Designing a nanobody against a HicB family antitoxin

The target is a type II toxin-antitoxin system HicB family antitoxin from Enterobacteriaceae.

Target sequence: MKHLKYKGYLGTVEPDFENNILHGNLAFIRDLVTFEAETLADLEREFKTSVDLYLQSCVEDGKEPDAPFKGVFNVRLDPELGTGKRSH

Starting nanobody, numbered sequentially along the chain: QVQLVESGGGVVQPGRSLRLSCAASGFTFGIYGMGWYRQAPGKQRELVASIYRTGRTKNYADSVKGRFTISRDNSKNTMYLQMNSLKPEDTAVYYCAKASAGISETDFDYWGQGTQVTVSS

Computed backbone of the complex, before any changes:
């Protein structure tokens, strides 16, 4: 399924045909951060707003933001810095 | 500091109603999905109901469908659980928390002390 993408976050897209609305949430993170709108264009805007609000709220709340695919990041380290830990 | 304060519990007879409230502070309440959870003695905590940030999308455990109604008022940073037709099996401590989009319902960082609901004659 294709996802909305913004600032490293993914957003799901689900239609509700009975209520003529689109909704979604930030994918692959623990926190349930949702958004909804009546058109795809508005949904993308609400998704981006939800990401910005989530990041801002994490700063204000002193919380480390959840990242999608937590624990699955490849980080290329300088070999001299690799005397500690490597993320490969 | 995140605080979630549950209230509205009590001792009631079967078939009666209670309304629980959850007052949230110390975090941005209106961006998160929220949930009501319950735990009976010696049992795992289980999801009772969840609600999306706007209040339009709601989910319920099969055991409470048609009897319980979750709602929220983002202007007051408050979530509610209307519990109708209460049964002895609903006896538990009820907690509110941010709802999880992930794998486990019990992975939340913050829980309140809960509010006791006891249904007995």
């Amino acid at each position: 399924m294709k996802h909305l993408k913004y600032k490293g976050y993914l957003g799901t897209v689900e239609p509700d045909f009975e209520n003529n609305i689109l909704h979604g949430n930030l994918a692959f993170i623990r926190d349930l951060v949702t958004f909804e709108a009546e058109t795809l264009a508005d949904l993308e805007r609400e998704f981006k707003t939800s990401v910005d609000l989530y990041l801002q709220s994490c700063v204000e709340d002193g919380k480390e933001p959840d990242a999608p695919f937590k624990g699955v990041f490849n980080v290329r380290l300088d070999p001299e810095l690799g005397t500690g830990k490597r993320s490969h | 500091q995140v605080q979630l304060v549950e209230s509205g519990g009590g001792v009631v007879q079967p078939g009666r109603s209670l309304r629980l409230s959850c007052a949230a502070s110390g975090f941005t309440f209106g961006i998160y999905g929220m949930g009501w959870y319950r735990q009976a003695p010696g049992k795992q905590r289980e999801l009772v109901a969840s609600i999306y940030r706007t209040g339009r999308t709601k989910n319920y455990a099969d055991s409470v469908k048609g009897r319980f109604t979750i709602s929220r008022d983002n202007s007051k940073n408050t979530m509610y659980l209307q519990m109708n037709s209460l049964k002895p099996e609903d006896t538990a401590v009820y907690y509110c928390a941010k709802a999880s989009a992930g794998i486990s319902e019990t992975d939340f960082d913050y829980w309140g002390q809960g509010t006791q609901v006891t249904v007995s004659s």

Every structure and binding outcome below comes from computational prediction, not measurement.

Round 1 changes the nanobody's Thr28 to Ser, Tyr32 to Ile and Arg53 to Gln. Thr28 touches target Ser57 and Asp61, Tyr32 rests against target Asp31, Val33 and Tyr54, and Arg53 hydrogen bonds to target Thr34 and Ser50. Predicted engagement is reduced relative to the starting design, which remains the reference, meaning the best design so far. The variant cannot be placed reliably on the target. Losing the aromatic ring or the arginine's reach could each be responsible.

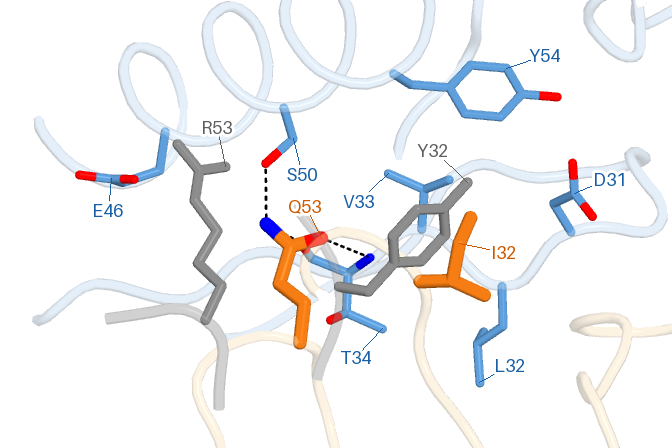
Tyr32 to Ile and Arg53 to Gln near target Val33, Thr34 and Tyr54, with old side chains gray, new ones orange and target residues blue. Each close-up shows one of several predicted models, with close polar atoms joined by dashes; some don't hold up in repeat predictions, and the text doesn't count them.

Round 2 tries Ile31 to Val and Tyr52 to Ser. Ile31, in CDR1, lies against the target's helical Leu53 and Tyr54, while Tyr52, in CDR2, covers target Leu32 and Thr34. The pair is predicted to leave binding about unchanged, so the reference stays. Valine keeps both helix partners, serine keeps Thr34, and binder Thr28 gains a hydrogen bond to target Asp61. The extra bulk appears dispensable here.

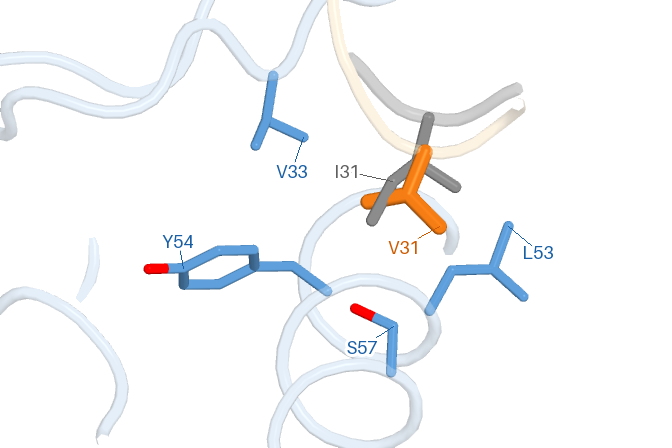
Ile31 to Val beside target Val33, Leu53, Tyr54 and Ser57.

Round 3 pairs Arg53 to Leu with Ala101 to Val. Arg53 bonds from CDR2 to target Thr34 and Ser50, and Ala101, in CDR3, pairs its backbone with target Arg30 while touching Leu32. Computed binding is weaker, and the pair is dropped. No dependable pose emerges. Leucine cannot make side-chain hydrogen bonds, and both variants lacking Arg53 fare poorly, which suggests that it matters, though neither isolates it.

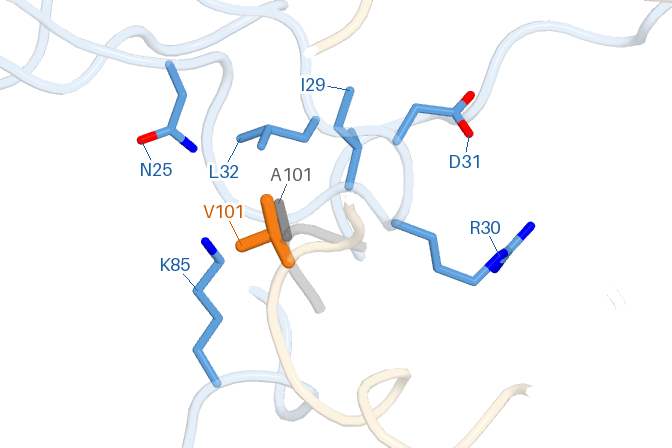
Ala101 to Val near target Arg30, Asp31 and Leu32.

Round 4 combines Ile31 to Val, facing target Leu53 and Tyr54, with Ala101 to Pro, facing target Arg30 and Leu32. Predicted engagement is greatly improved, and this becomes the reference. Val31 keeps its helix contacts, while Pro101, which has no backbone NH to donate, has no stable partner. The pose shifts: binder Tyr52 trades target Leu32 for His23, binder Thr28 adds a hydrogen bond to target Asp61, and binder Ala99 loses its hold on Leu32. Proline may stiffen CDR3 usefully, but the contacts do not explain so large a gain.

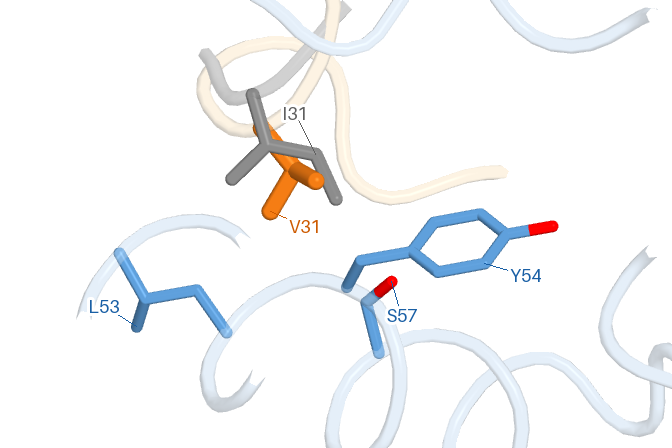
Ile31 to Val against target Leu53, Tyr54 and Ser57.

Round 5 tests Tyr52 to Ser and Ile103 to Gly. Tyr52 now hydrogen bonds to target His23 and spreads over Thr34, Phe35 and Glu36, while Ile103 leans on target Arg30. The replacements are predicted to weaken binding and are not kept. Ser52 bonds to Glu36, Gly103 makes no lasting contact, and binder Tyr110 swaps a hydrogen bond from target Asp66 to Lys63. Removing packing from two loops at once may cost too much.

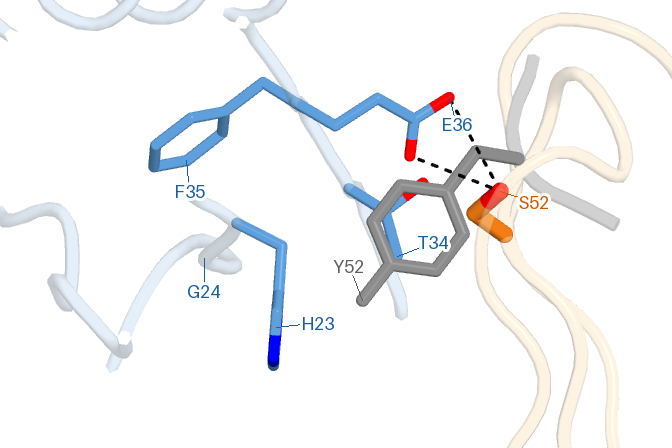
Tyr52 to Ser among target His23, Thr34, Phe35 and Glu36.

Round 6 changes Ala99 to Phe and Ile103 to Asp in CDR3. Ala99 only grazes target Arg30 and Leu32, and Ile103 rests on that arginine. Computed binding is much weaker, so the reference stands. Phe99 reaches Leu32, but Asp103 hardly meets Arg30 despite its opposite charge. Binder Lys98 and Ser100 lose hydrogen bonds to the target backbone at Leu32 and Ile29, respectively. The rigid ring may fit this loop poorly, or the lost isoleucine packing may contribute.

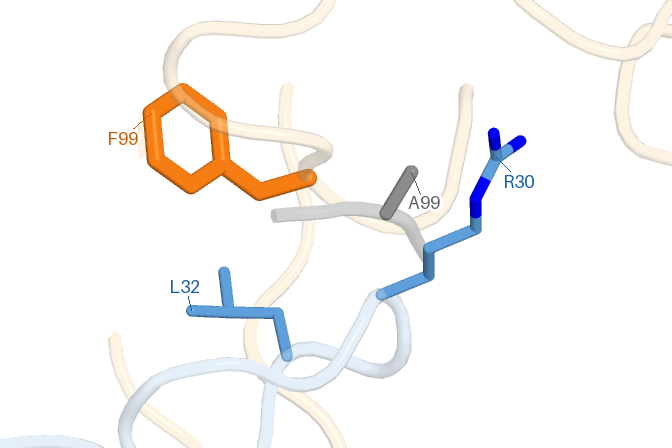
Ala99 to Phe beside target Arg30 and Leu32.

Round 7 tries Thr54 to Tyr and Tyr110 to Ala. Thr54 hydrogen bonds to target Glu36, while Tyr110 lies against target Arg30 and Asp31 and bonds to Asp31 and Asp66. Modelled engagement is reduced, and neither is retained. Tyr54 only brushes Glu36, Ala110 has no steady partner, and binder Arg53 loses its salt bridge to target Glu46. New packing between binder Pro101 and target Leu32 apparently cannot repay those polar losses.

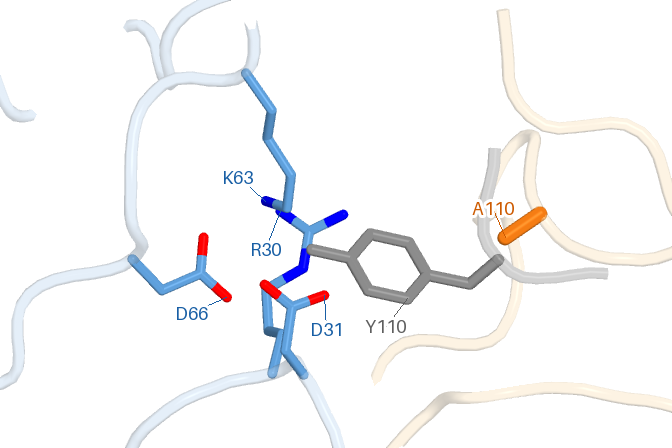
Tyr110 to Ala near target Arg30, Asp31, Lys63 and Asp66.

Round 8 pairs Gly33 to Ile with Ala99 to Tyr. Gly33, in CDR1, hydrogen bonds backbone to backbone with target Leu32, and Ala99 skims target Arg30 and Leu32. The pair is predicted to weaken binding greatly and is discarded. Without a trustworthy pose the cause is uncertain, but backbone pairing needs a close approach, which either bulky side chain could obstruct.

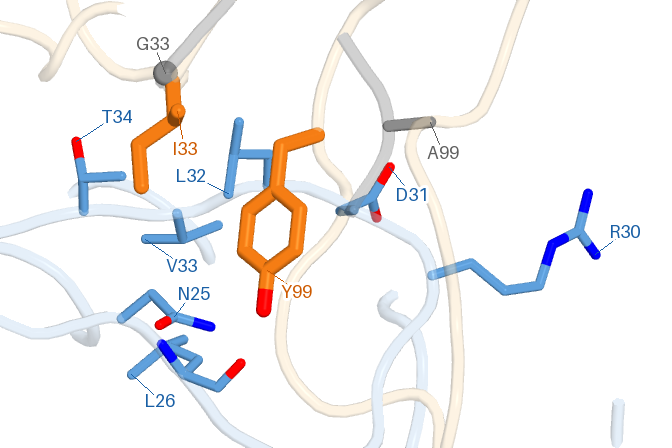
Gly33 to Ile and Ala99 to Tyr, overlaid on the reference pose near target Arg30, Leu32 and Thr34.

Round 9 combines Tyr52 to Ser with Glu105 to Asp. Tyr52 covers target His23 and Thr34 through Glu36, whereas Glu105, in CDR3, has no regular partner. Computed binding is tighter, and both enter the reference. Ser52 touches Thr34 and bonds to Glu36, Asp105 forms a salt bridge with target Arg30, and binder Val31 reaches target Ser57. Since Ser52 accompanies no gain in rounds 2 and 5, the shorter acid's bridge is a plausible explanation, though it is not tested alone.

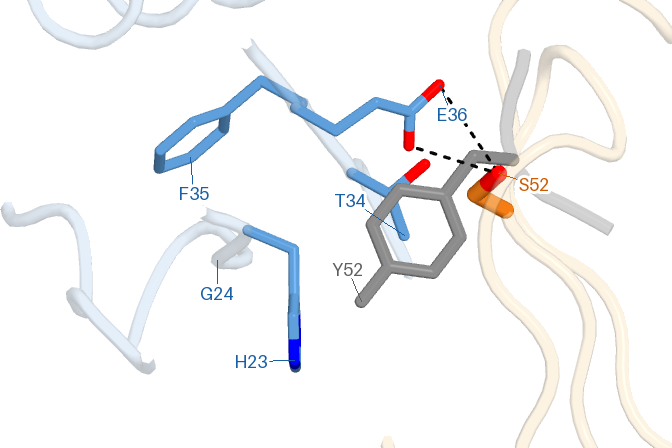
Tyr52 to Ser with target His23, Thr34 and Glu36.

Round 10 changes Gly33 to Thr, Thr57 to Asp and Ser100 to Arg. Gly33 pairs with target Leu32, Thr57 touches target His23 and bonds to Glu36, and Ser100 bonds to the target backbone from Ile29 to Asp31. Predicted engagement is sharply reduced, leaving the reference in place. The variant finds no convincing pose. Larger residues at 33 and 100 could crowd the target backbone, and Asp57 could repel Glu36.

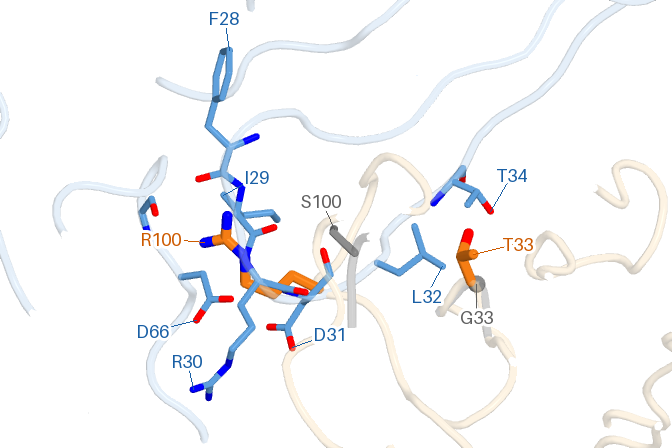
Gly33 to Thr and Ser100 to Arg, overlaid on the reference pose near target Ile29 through Leu32.

Round 11 tests Thr57 to Ile and Ala99 to Leu. Thr57, in CDR2, contacts target His23 and Glu36, while Ala99 scarcely reaches target Arg30 and Leu32. The pair is predicted to strengthen binding and is carried forward. In a shifted pose, Ile57 rests on target Ile21 and Glu36. Leu99 nestles against Leu32 and takes over the backbone bond to it from binder Lys98, while binder Tyr32 gains a hydrogen bond to target Ser57. Aliphatic side chains seem to suit these nonpolar spots, with leucine perhaps fitting where aromatic rings do not.

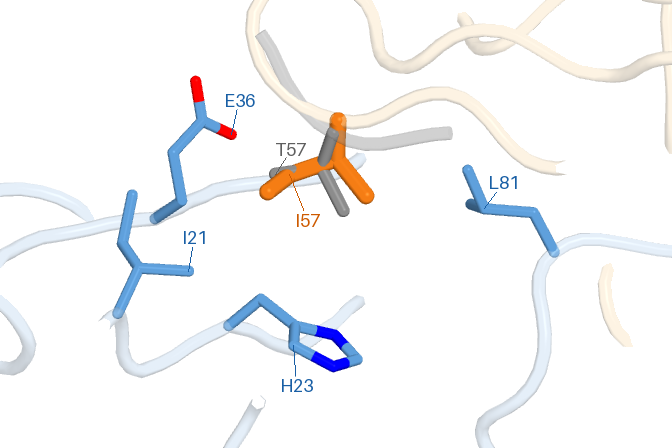
Thr57 to Ile beside target Ile21, His23 and Glu36.

Round 12 tries Val31 to Ile and Tyr32 to Arg. Val31 sits among target Val33, Leu53, Tyr54 and Ser57, and Tyr32 covers target Asp31, Val33 and Tyr54 while bonding to Ser57. Computed binding is much weaker, so both are dropped. The nanobody adopts a different pose, with Ile31 still on the helix and Arg32 bridging to target Asp61. Because isoleucine is accommodated in the starting design, lost aromatic packing is the likelier cause.

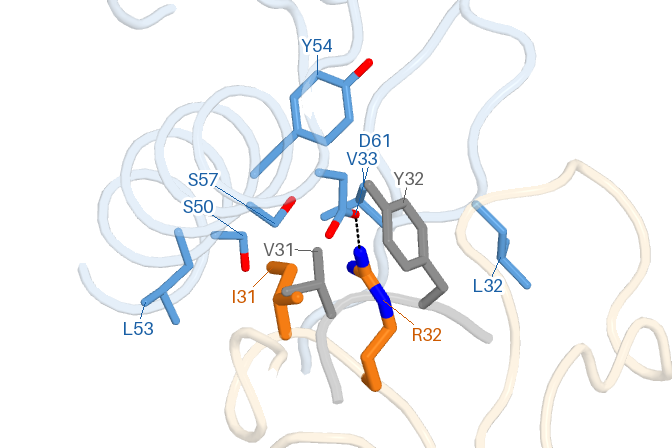
Val31 to Ile and Tyr32 to Arg near target Val33, Leu53, Tyr54 and Asp61.

Round 13 changes Ser100 to Leu, Ile103 to Gln and Asp107 to Gln. Ser100 now only brushes target Arg30 and Leu32, Ile103 has no stable contact, and Asp107 grazes target Gly84 and Lys85. Predicted engagement is greatly reduced, and the reference stays. None of the new side chains takes a firm hold. The pose shifts, separating binder Phe108 from target Arg30 and costing binder Val31 and Tyr32 their contacts with target Ser57. These CDR3 residues may matter through loop shape.

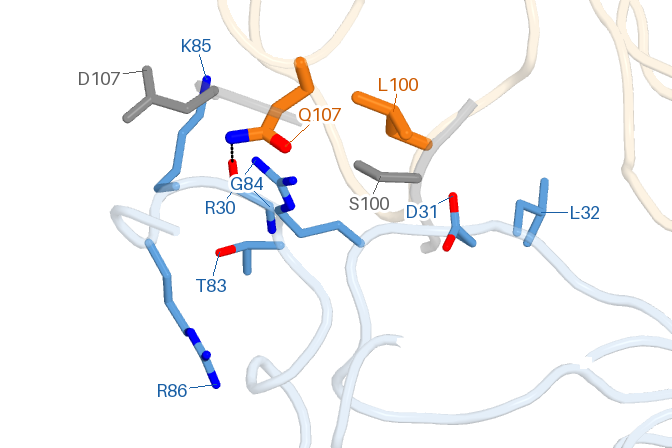
Ser100 to Leu and Asp107 to Gln near target Arg30, Leu32, Gly84 and Lys85.

Round 14 combines Val31 to Met, Ser52 to His and Ile103 to Gln. Val31 touches target Val33 and the helix, Ser52 meets target Thr34, and Ile103 lacks a steady partner. The set is predicted to leave binding essentially unchanged and is not adopted. Met31 holds the helix but not Val33, and His52 adds target His23. As the pose shifts, binder Arg53 exchanges its bridge to target Glu46 for a hydrogen bond to Ser50. Gains and losses plausibly cancel.

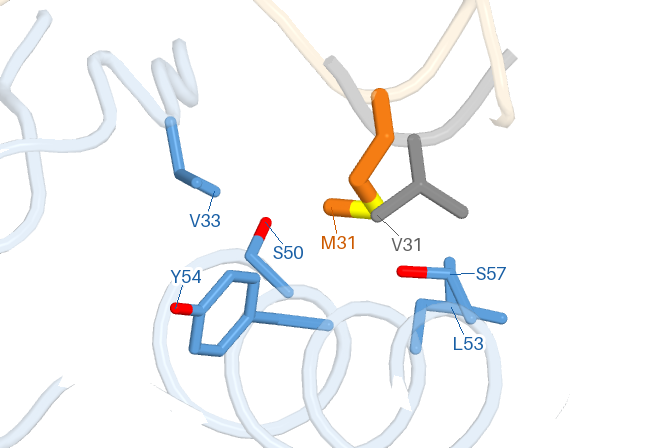
Val31 to Met among target Val33, Leu53, Tyr54 and Ser57.

Round 15 pairs Val31 to Tyr with Thr54 to Glu. Val31 occupies the patch around target Leu53 and Tyr54, and Thr54 hydrogen bonds to target Glu36. Computed binding is far weaker, and the pair is discarded. There is no reliable pose to inspect, but tyrosine may be too large for the patch, and Glu54 would put one acid beside another.

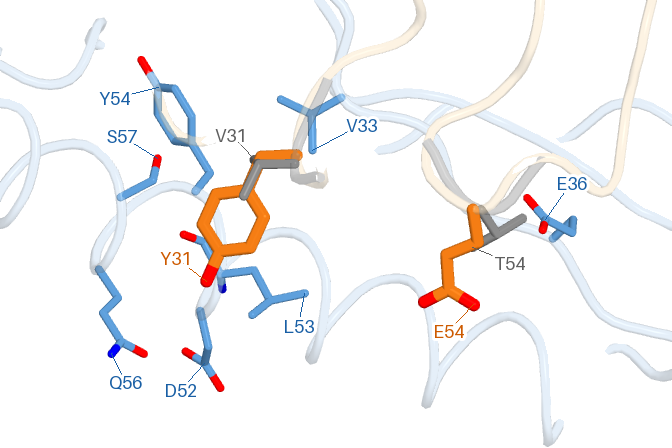
Val31 to Tyr and Thr54 to Glu, overlaid on the reference pose near target Glu36, Leu53 and Tyr54.

Round 16 tests Val31 to Tyr with Ile103 to His. Val31 contacts target Val33, Leu53, Tyr54 and Ser57, while Ile103 has no consistent contact. Modelled engagement is greatly reduced, so the reference holds. In a shifted pose, Tyr31 keeps Leu53 and Ser57 but loses Val33 and Tyr54, and His103 merely skims target Leu32. Together with round 15, this suggests that the ring cannot settle where valine does.

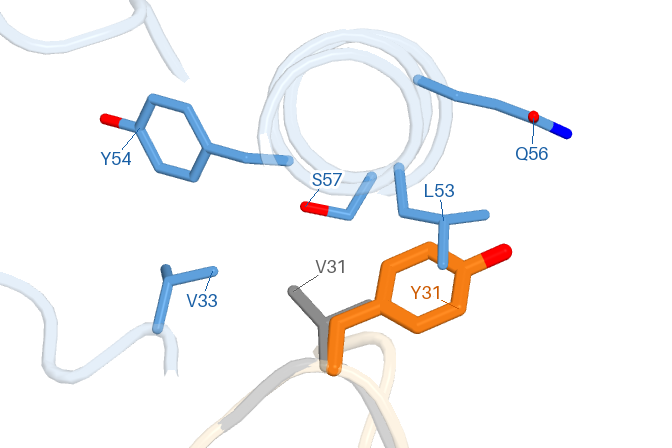
Val31 to Tyr beside target Val33, Leu53, Tyr54 and Ser57.

Round 17 changes Ser52 to Gly, Thr106 to Ser and Asp109 to Asn. Ser52 touches target Thr34, Thr106 has no stable partner, and Asp109 grazes target Thr83 through Lys85. The set is predicted to strengthen binding and becomes the reference. Gly52 hardly meets Thr34, and the other two make no lasting contact. However, the pose shifts so that binder Tyr32 rests on target Ser57, binder Ile57 reaches target His23, and binder Ser100 bonds to the backbone of target Arg30. The benefit is probably indirect and cannot be assigned to one replacement.

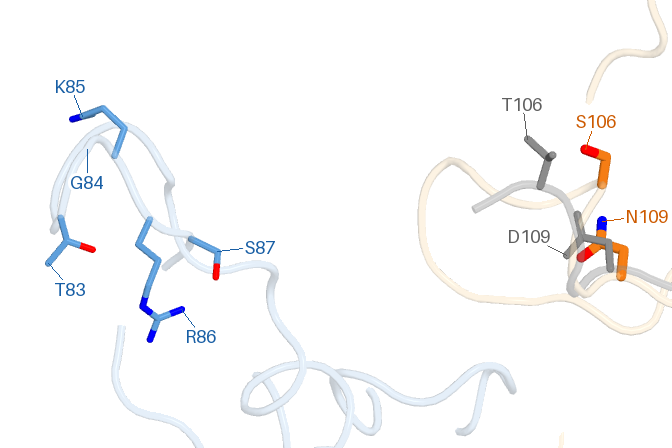
Thr106 to Ser and Asp109 to Asn near target Thr83 through Ser87.

The round 17 design is the best overall, with far better predicted binding than the start. It carries Ile31 to Val, Tyr52 to Gly, Thr57 to Ile, Ala99 to Leu, Ala101 to Pro, Glu105 to Asp, Thr106 to Ser and Asp109 to Asn.

Final sequence: QVQLVESGGGVVQPGRSLRLSCAASGFTFGVYGMGWYRQAPGKQRELVASIGRTGRIKNYADSVKGRFTISRDNSKNTMYLQMNSLKPEDTAVYYCAKLSPGISDSDFNYWGQGTQVTVSS

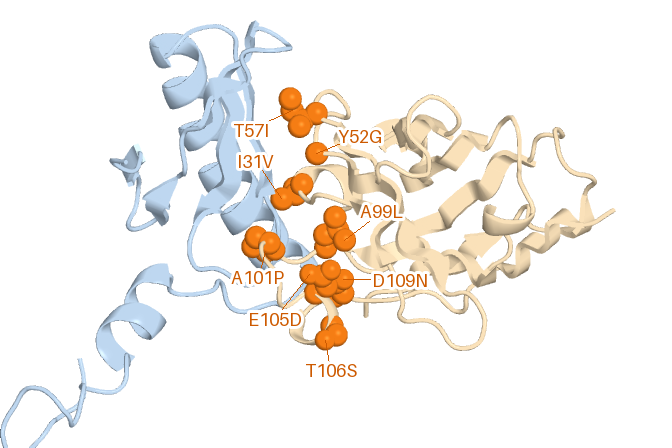
The final complex, with the target pale blue, the binder pale orange and side chains that differ from the start as orange spheres.

The predictions favor a binder that hugs the target's Arg30 to Glu36 stretch while covering the nearby helix. In CDR1, that means polar Thr28 bonding to target Glu60 and Asp61, a compact hydrophobic residue at 31 against target Leu53 and Tyr54, aromatic Tyr32 alongside, and Gly33 pairing with the backbone of target Leu32.

In CDR2, they favor positive charges and hydrogen bond donors facing acids: Arg53 toward target Glu46 and the Thr34 backbone, Thr54 toward target Glu36, and Arg56 toward target Glu38. Position 52 can be small, while aliphatic Ile57 covers target Ile21 and His23. In CDR3, Lys98 bridges to target Asp31, Leu99 and Pro101 cover target Leu32, and small, polar Ser100 and aromatic Phe108 engage target Arg30.

The predictions argue against tyrosine at binder position 31, aromatic rings at 99, enlarging Gly33 or Ser100, placing acids beside target Glu36, and giving up binder Tyr32, Arg53 or Tyr110. Since every round combines replacements, each of these preferences is an inference.